Substitutions in a minibinder against an IS21-like transposase domain protein

The target is a Bacteroidia protein containing the C-terminal domain of an IS21-like transposase.

Target sequence: MRHYADLQVGLNGCIYLGRDKHHYSVPHIHIGEKSHVIYTRNLVKIYIKGECVAVHSRGYKQGGYTLEKSHLASNTLAFRERSPQYYINRGHRVLTELGQVFECMFATANAPVETFYRGCDGLLNLQRTTDPNLFKKACETALLYQKYRYGFIDGLIKSQCRGIYEIDMNQAPQTFPSHENIRGKNHFK

Starting binder: GQAELERAAGEAFRAQVRAQDDVYRVERENKGKDTKRVRRTLRRLLRRFAAKRARFIALYMQLP

Structure prediction before any mutation:
């Protein structure tokens, strides 16, 4: 018999399955992402955006943790893997304009850089799952308006960058929503 | 030995959990507020959490 749950990946790289009162690790690159969990008597399978990212034997120690070492980064490289430079480099590898968005995001950050990493992961996922021309246009628009946040770029994509046509350049950029957004808010609780 | 490593990893793990709880507590207590003081506090707590997590990972990777 299969059971289902929708769970957020916590700051510690784990989902918490309330039925078991037990935590299960997910590859660290998915911290902050929403997961869909399918579990049976013996197995826990964790899916993110339709892909299975982790499989564990079901754990029953209340308050316990099942941690897969490959989900944790190596002691030195894993901690450094998520850095502003990591995202900037990865952005440039897939799309120059995304690399530039990351550069500007971190250059103008008014909060600890770690608070931006979930948004960066989201943008990398949007790049993978969005029409390349549309995603590029969204990044170009974000650079023009100096709005580098995931929510702004996702919104542009959903509105299709106003029919892929150029933004009216005669108007001043709208209010810049940098430090007033939900930066300290996450769904790890 | 290995017993000392396991104890250190356990202590580091619990320190990581406490640091994580501190972040969540401040977020909960300041829900809907985004002041300079709240941002500074969260920055400090997130840096502390990252340090505790890095120590835990370093120790855990040494275990068999």

Every complex described here is a computed model, and every binding outcome is a prediction from such models rather than a measurement.

Design 1. The starting binder is the first parent, meaning the best design so far. Gly10Asp and Gln16Asp alter its first helix, where Gly10 has no steady target contact and Gln16 only grazes target Asn12. Computed binding goes down sharply. No reliable pose emerges, so neither aspartate can be singled out, and both are dropped.

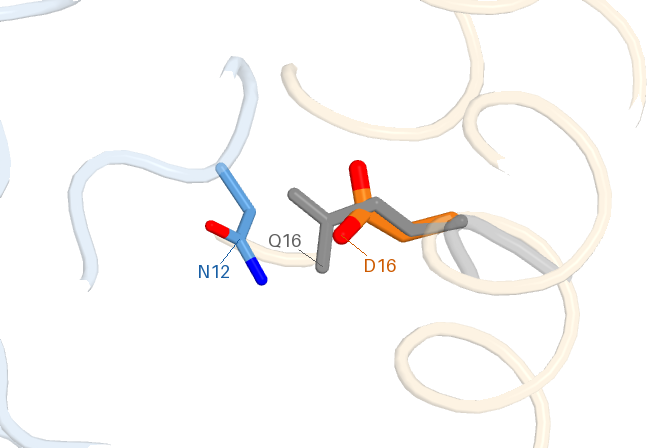
Gln16Asp overlaid on the parent's pose near target Asn12, with the old side chain gray, the new one orange and target residues blue. Each close-up shows one of several predicted models, with close polar atoms joined by dashes; a bond that most other predictions lack is treated as absent in the text.

Design 2. Ala54Leu changes a second-helix residue that rests on target Phe79, and Leu63Ser changes a tail residue whose backbone hydrogen-bonds to target Lys69. The pair is predicted to impair binding severely. Its placement is uncertain, though leucine may be too bulky where alanine fits. The parent stays.

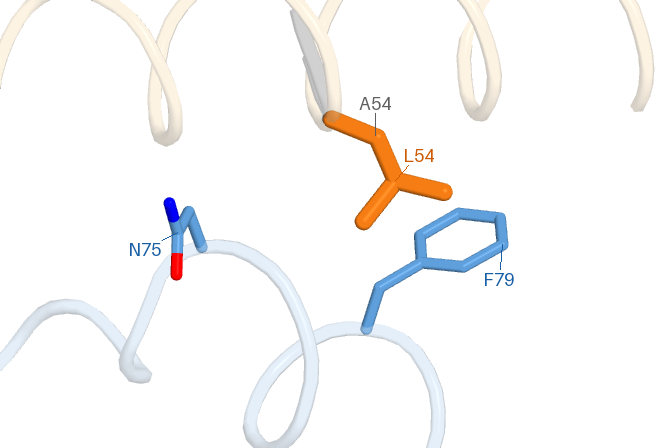
Ala54Leu overlaid on the parent's pose, with target Asn75 and Phe79.

Design 3. Gln16Arg and Leu46Ile replace binder residues that lightly touch target Asn12 and Leu11, respectively. This design underperforms badly in silico and is set aside. It has no dependable pose, and the faint original contacts do not explain so large a loss.

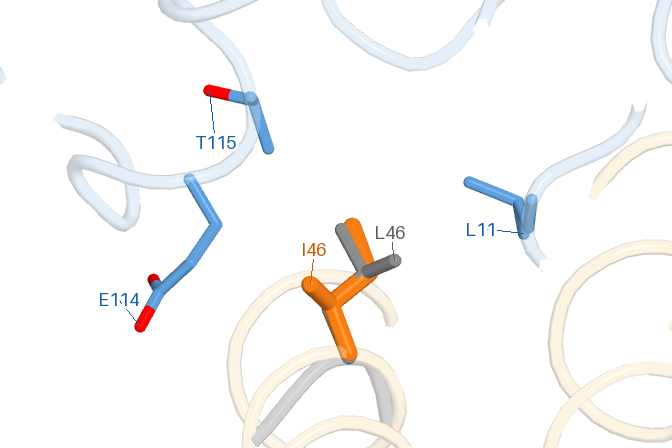
Leu46Ile overlaid on the parent's pose, with target Leu11, Glu114 and Thr115.

Design 4. Ala58Gly alters a second-helix position with no steady target contact, while Pro64Trp alters the last residue, which brushes target Lys69. Predicted binding is greatly reduced, and the parent is kept. The binder cannot be placed with confidence. Glycine may loosen the helix, or tryptophan may fit poorly at the tail.

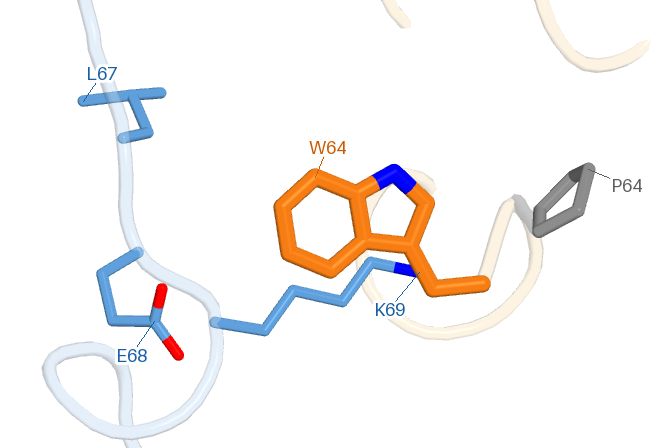
Pro64Trp overlaid on the parent's pose, with target Leu67, Glu68 and Lys69.

Design 5. Arg53Asn and Ala58Tyr both lie in the second helix. Arg53 packs against target Asn12 and hydrogen-bonds to its backbone, whereas Ala58 has no regular partner. The design outperforms the parent in silico by a wide margin and becomes the new parent. Asn53 only grazes target Asn12, and Tyr58 makes no steady contact, but the pose shifts. Binder Phe13 gains target His23, and binder Gln16 now packs on and hydrogen-bonds to target Asn12. Binder Gln20 gives up a hydrogen bond to that asparagine, and binder Tyr60 loses its backbone bond to target Lys69. Removing the long arginine may let the first helix settle closer, although neither substitution is tested alone.

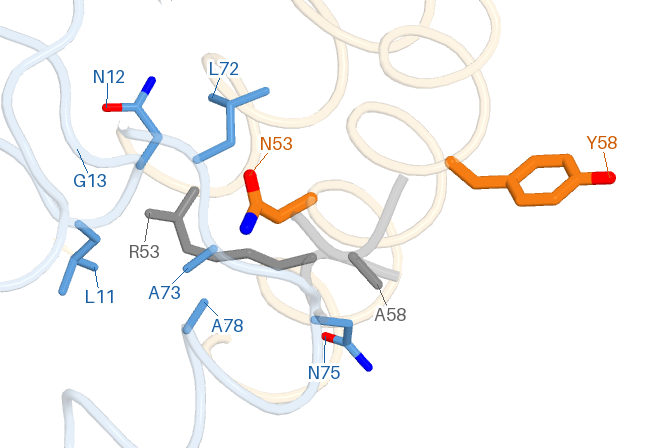
Arg53Asn and Ala58Tyr, with target Leu11, Asn12, Gly13, Leu72, Ala73, Asn75 and Ala78.

Design 6. Arg39Glu reverses a charge that has no steady target contact in this parent, and Leu63Tyr enlarges the tail residue whose backbone binds target Lys69. Computed binding goes down steeply, so neither is kept. No trustworthy pose remains, and the contacts do not reveal why.

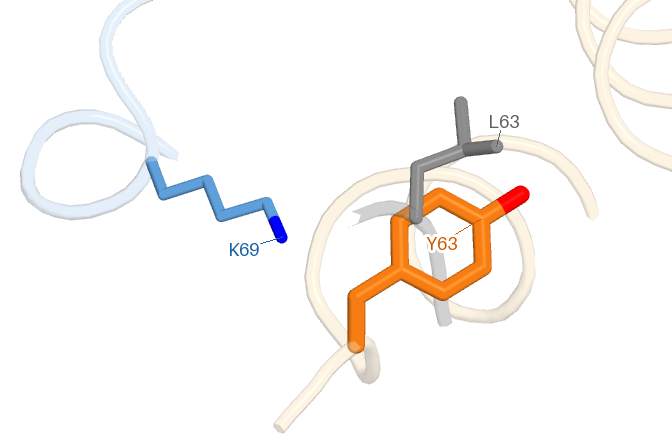
Leu63Tyr overlaid on the parent's pose, with target Lys69.

Design 7. Leu46Val shortens a binder side chain that just reaches target Leu11, and Met61Phe replaces one that lies against target Lys69. Predicted binding is essentially unchanged, and the parent stays. In a shifted pose, Val46 has no steady contact, Phe61 covers target Lys69 and Leu72, and binder Gln20 picks up target Gly10. Both positions may be tolerant, or a small gain may offset a small loss.

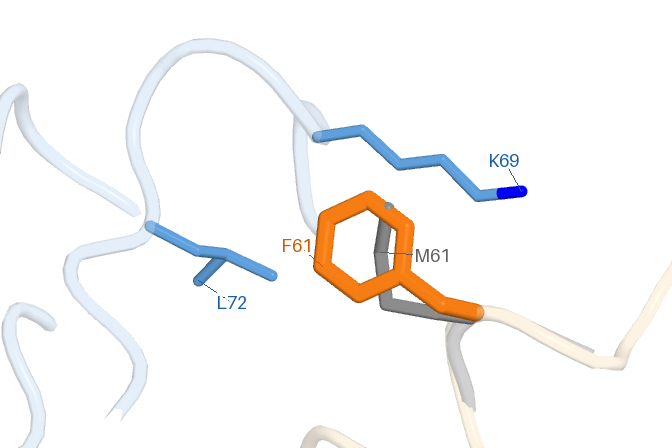
Met61Phe with the parent overlaid on the new pose, beside target Lys69 and Leu72.

Design 8. Gln20Glu and Phe49Leu change two binder residues that pack on target Leu11 and Asn12, with Gln20 also hydrogen-bonding to the backbone of both. Together they are predicted to impair binding heavily and are discarded. The model finds no convincing pose. Glutamate lacks glutamine's side-chain hydrogen-bond donor and leucine offers less surface than phenylalanine, so either could weaken the hold on this loop.

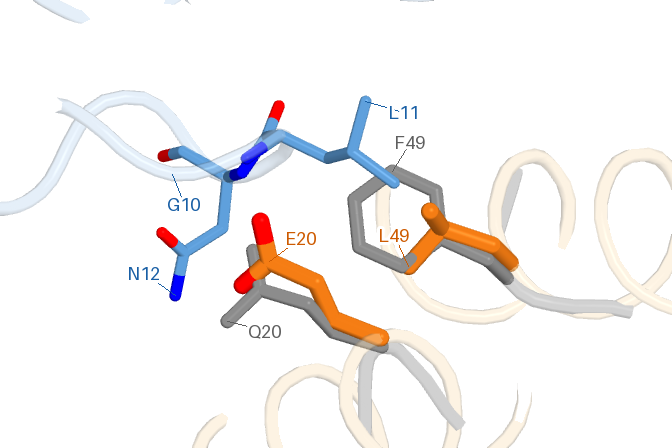
Gln20Glu and Phe49Leu overlaid on the parent's pose, with target Gly10, Leu11 and Asn12.

Design 9. Gly10Asp and Ala50Trp replace small binder residues that, in this parent, barely reach target Tyr65 and Phe79, respectively. Predicted binding is improved, and this design becomes the parent. The pose shifts, with Asp10 packing on and hydrogen-bonding to target Tyr65, and Trp50 lying against target Phe79. A carboxylate suits a tyrosine hydroxyl, and a broad indole suits a phenyl ring, so both may contribute. Gly10Asp also appears in design 1, which suggests that the loss there reflects Gln16Asp or the different parent.

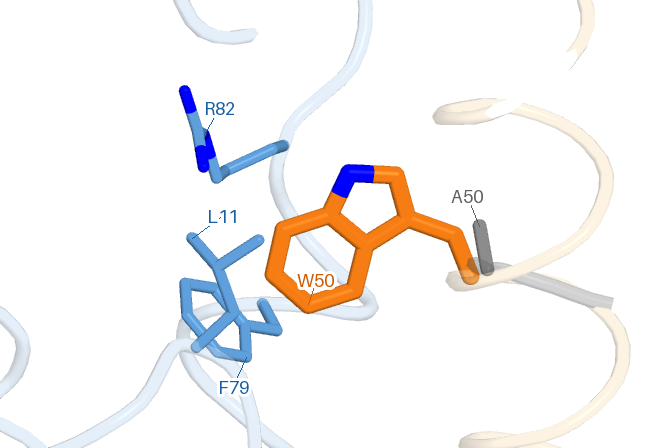
Ala50Trp with the previous parent overlaid on the new pose, beside target Leu11, Phe79 and Arg82.

Design 10. Phe13Ile removes a binder ring that packs on target His23 and Tyr65, and Leu63Val shortens the tail residue bonded to target Lys69. The design underperforms markedly in silico and is not carried forward. Val63 keeps the backbone bond, but Ile13 touches only Tyr65. As the pose shifts, binder Asp10 loses target Tyr65, binder Val17 moves from target His23 to Tyr65, and binder Met61 gains target Leu72. The flat ring probably bridges the two target side chains better than isoleucine can.

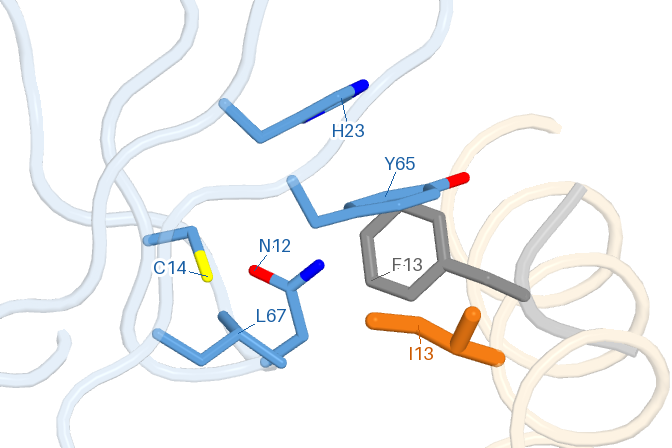
Phe13Ile, with target Asn12, Cys14, His23, Tyr65 and Leu67.

Design 11. Asp34Ser changes a binder loop residue with no steady target contact, while Phe49Glu replaces the ring against target Leu11 and Asn12. Computed binding goes down a long way, leaving the parent in place. There is no reliable pose. As in design 8, loss of the ring is a plausible cause, here compounded by a charge beside the hydrophobic target Leu11.

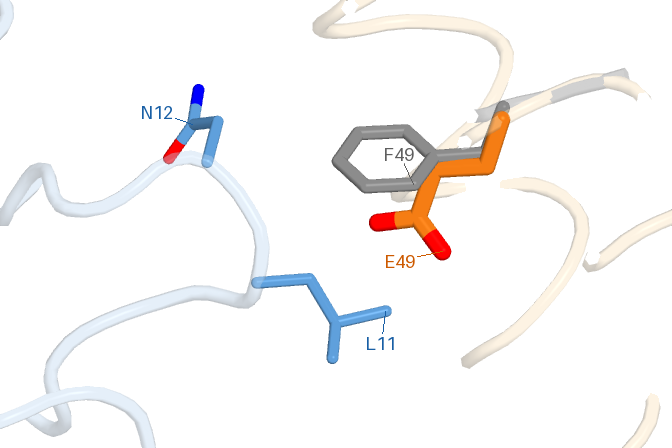
Phe49Glu overlaid on the parent's pose, with target Leu11 and Asn12.

Design 12. Phe13Leu alters the binder's contact with target His23 and Tyr65, and Lys31Asn changes a loop residue without a steady partner. Predicted binding is strongly reduced, so the parent remains. Asn31 makes no steady contact either, and Leu13 keeps only Tyr65. Binder Asp10 again loses Tyr65 and binder Val17 again trades His23 for it, while binder Leu46 and Ile57 gain target Leu11 and Leu72, respectively. The same rearrangement as in design 10, with a different accompanying substitution, points to position 13.

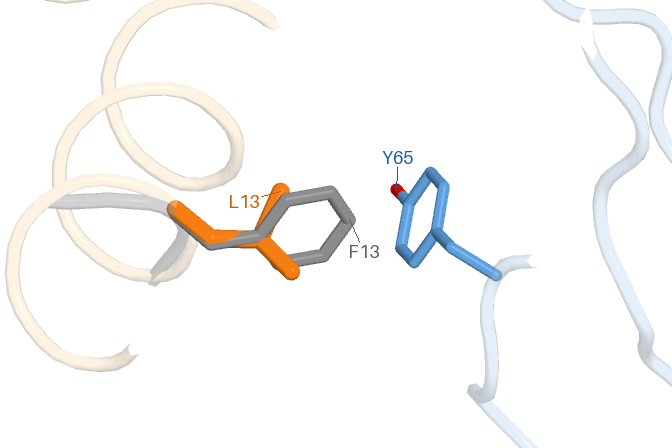
Phe13Leu with the parent overlaid on the new pose, beside target Tyr65.

Design 13. Phe13Tyr adds a hydroxyl to the ring against target His23 and Tyr65, and Ala54Trp enlarges a residue that now has no steady target contact. This combination is predicted to impair binding greatly and is dropped. Its pose is unresolved. The hydroxyl may not fit, or position 54 may lack room, as design 2 also suggests.

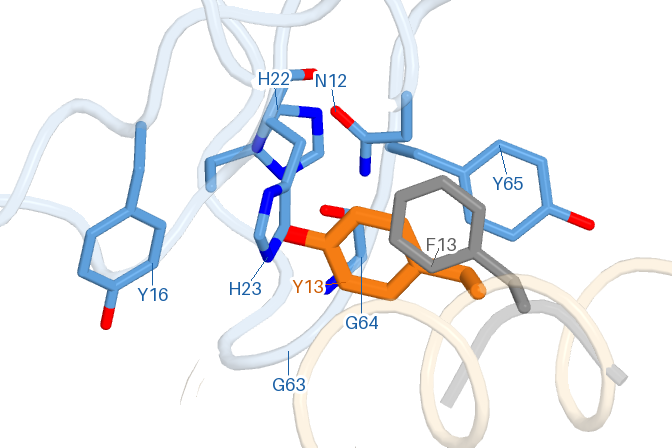
Phe13Tyr overlaid on the parent's pose, with target Asn12, Tyr16, His22, His23, Gly63, Gly64 and Tyr65.

Design 14. Asp10Gln and Gln20Lys replace the binder's hydrogen-bonding partners for target Tyr65 and for the target backbone at Leu11 and Asn12, respectively. The design underperforms the parent severely in silico, and the parent stays. No credible pose is found. Glutamine removes the charge at position 10, and lysine cannot both donate and accept hydrogen bonds as Gln20 can, so either may be responsible.

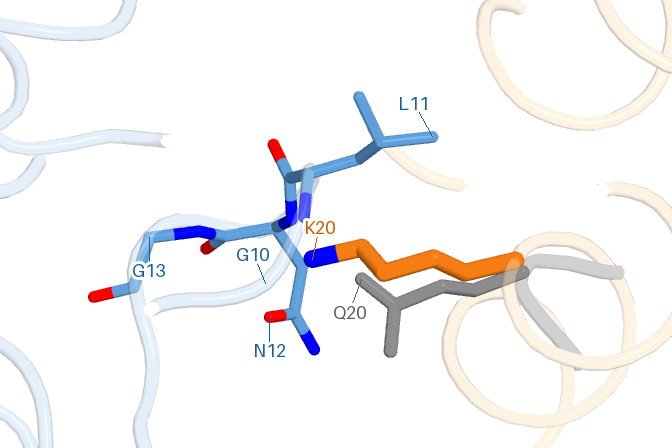
Gln20Lys overlaid on the parent's pose, with target Gly10, Leu11, Asn12 and Gly13.

Design 15. Asp10Pro and Gln16Leu replace binder residues that pack on and hydrogen-bond to target Tyr65 and Asn12, respectively. Computed binding goes down substantially, and neither is kept. In the shifted pose, Pro10 scarcely touches Tyr65, and Leu16 packs on Asn12 without a hydrogen bond. The lost polar contacts probably matter, and proline may also distort the first helix.

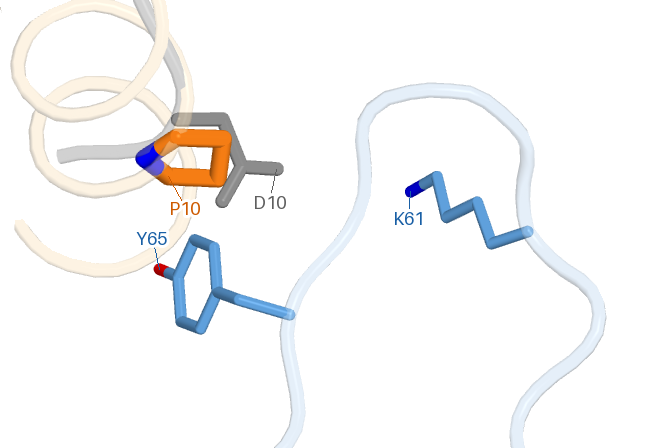
Asp10Pro, with target Lys61 and Tyr65.

The best design overall is design 9, which carries Gly10Asp, Ala50Trp, Arg53Asn and Ala58Tyr. Its modelled interface is confident, and its predicted binding is greatly improved over the start.

Final binder: GQAELERAADEAFRAQVRAQDDVYRVERENKGKDTKRVRRTLRRLLRRFWAKNARFIYLYMQLP

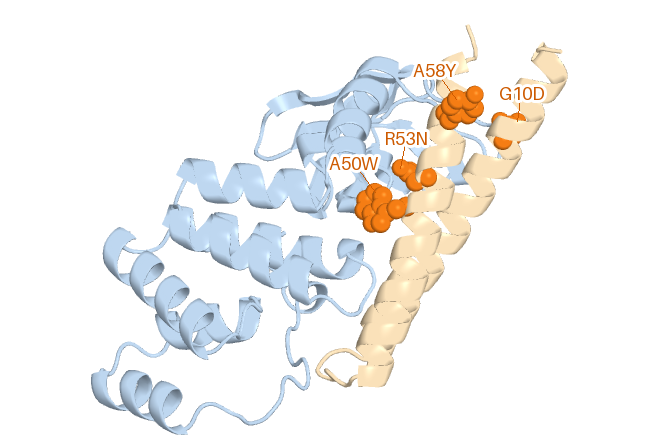
The whole final complex, with the target pale blue, the binder pale orange and side chains that differ from the start as orange spheres.

The predictions favor a binder that combines ring packing with well-placed hydrogen bonds. Around target His23 and Tyr65, they favor phenylalanine at binder position 13, supported by Val17 and the hydrogen-bond acceptor Asp10. At the target's Leu11 and Asn12 loop, they favor neutral amides at binder positions 16 and 20, the ring of Phe49, and Tyr24 bonding to the target backbone.

Along the second helix, the favored binder sets Trp50 against target Phe79 and has the short Asn53 alongside Tyr58. Binder Phe56, Ile57, Tyr60 and Met61 supply hydrophobic packing across target Tyr65, Leu67, Lys69, Leu72 and Thr76. Hydrogen bonds from binder Tyr60 to the target Leu67 backbone, and from the binder Leu63 backbone to target Lys69, complete this end.

The predictions argue most clearly against aliphatic replacements for binder Phe13. They also disfavor charges at binder positions 16 and 20, losing Asp10 or the ring at 49, and bulk at 54. Every substitution is tested in a pair, so these preferences remain inferences.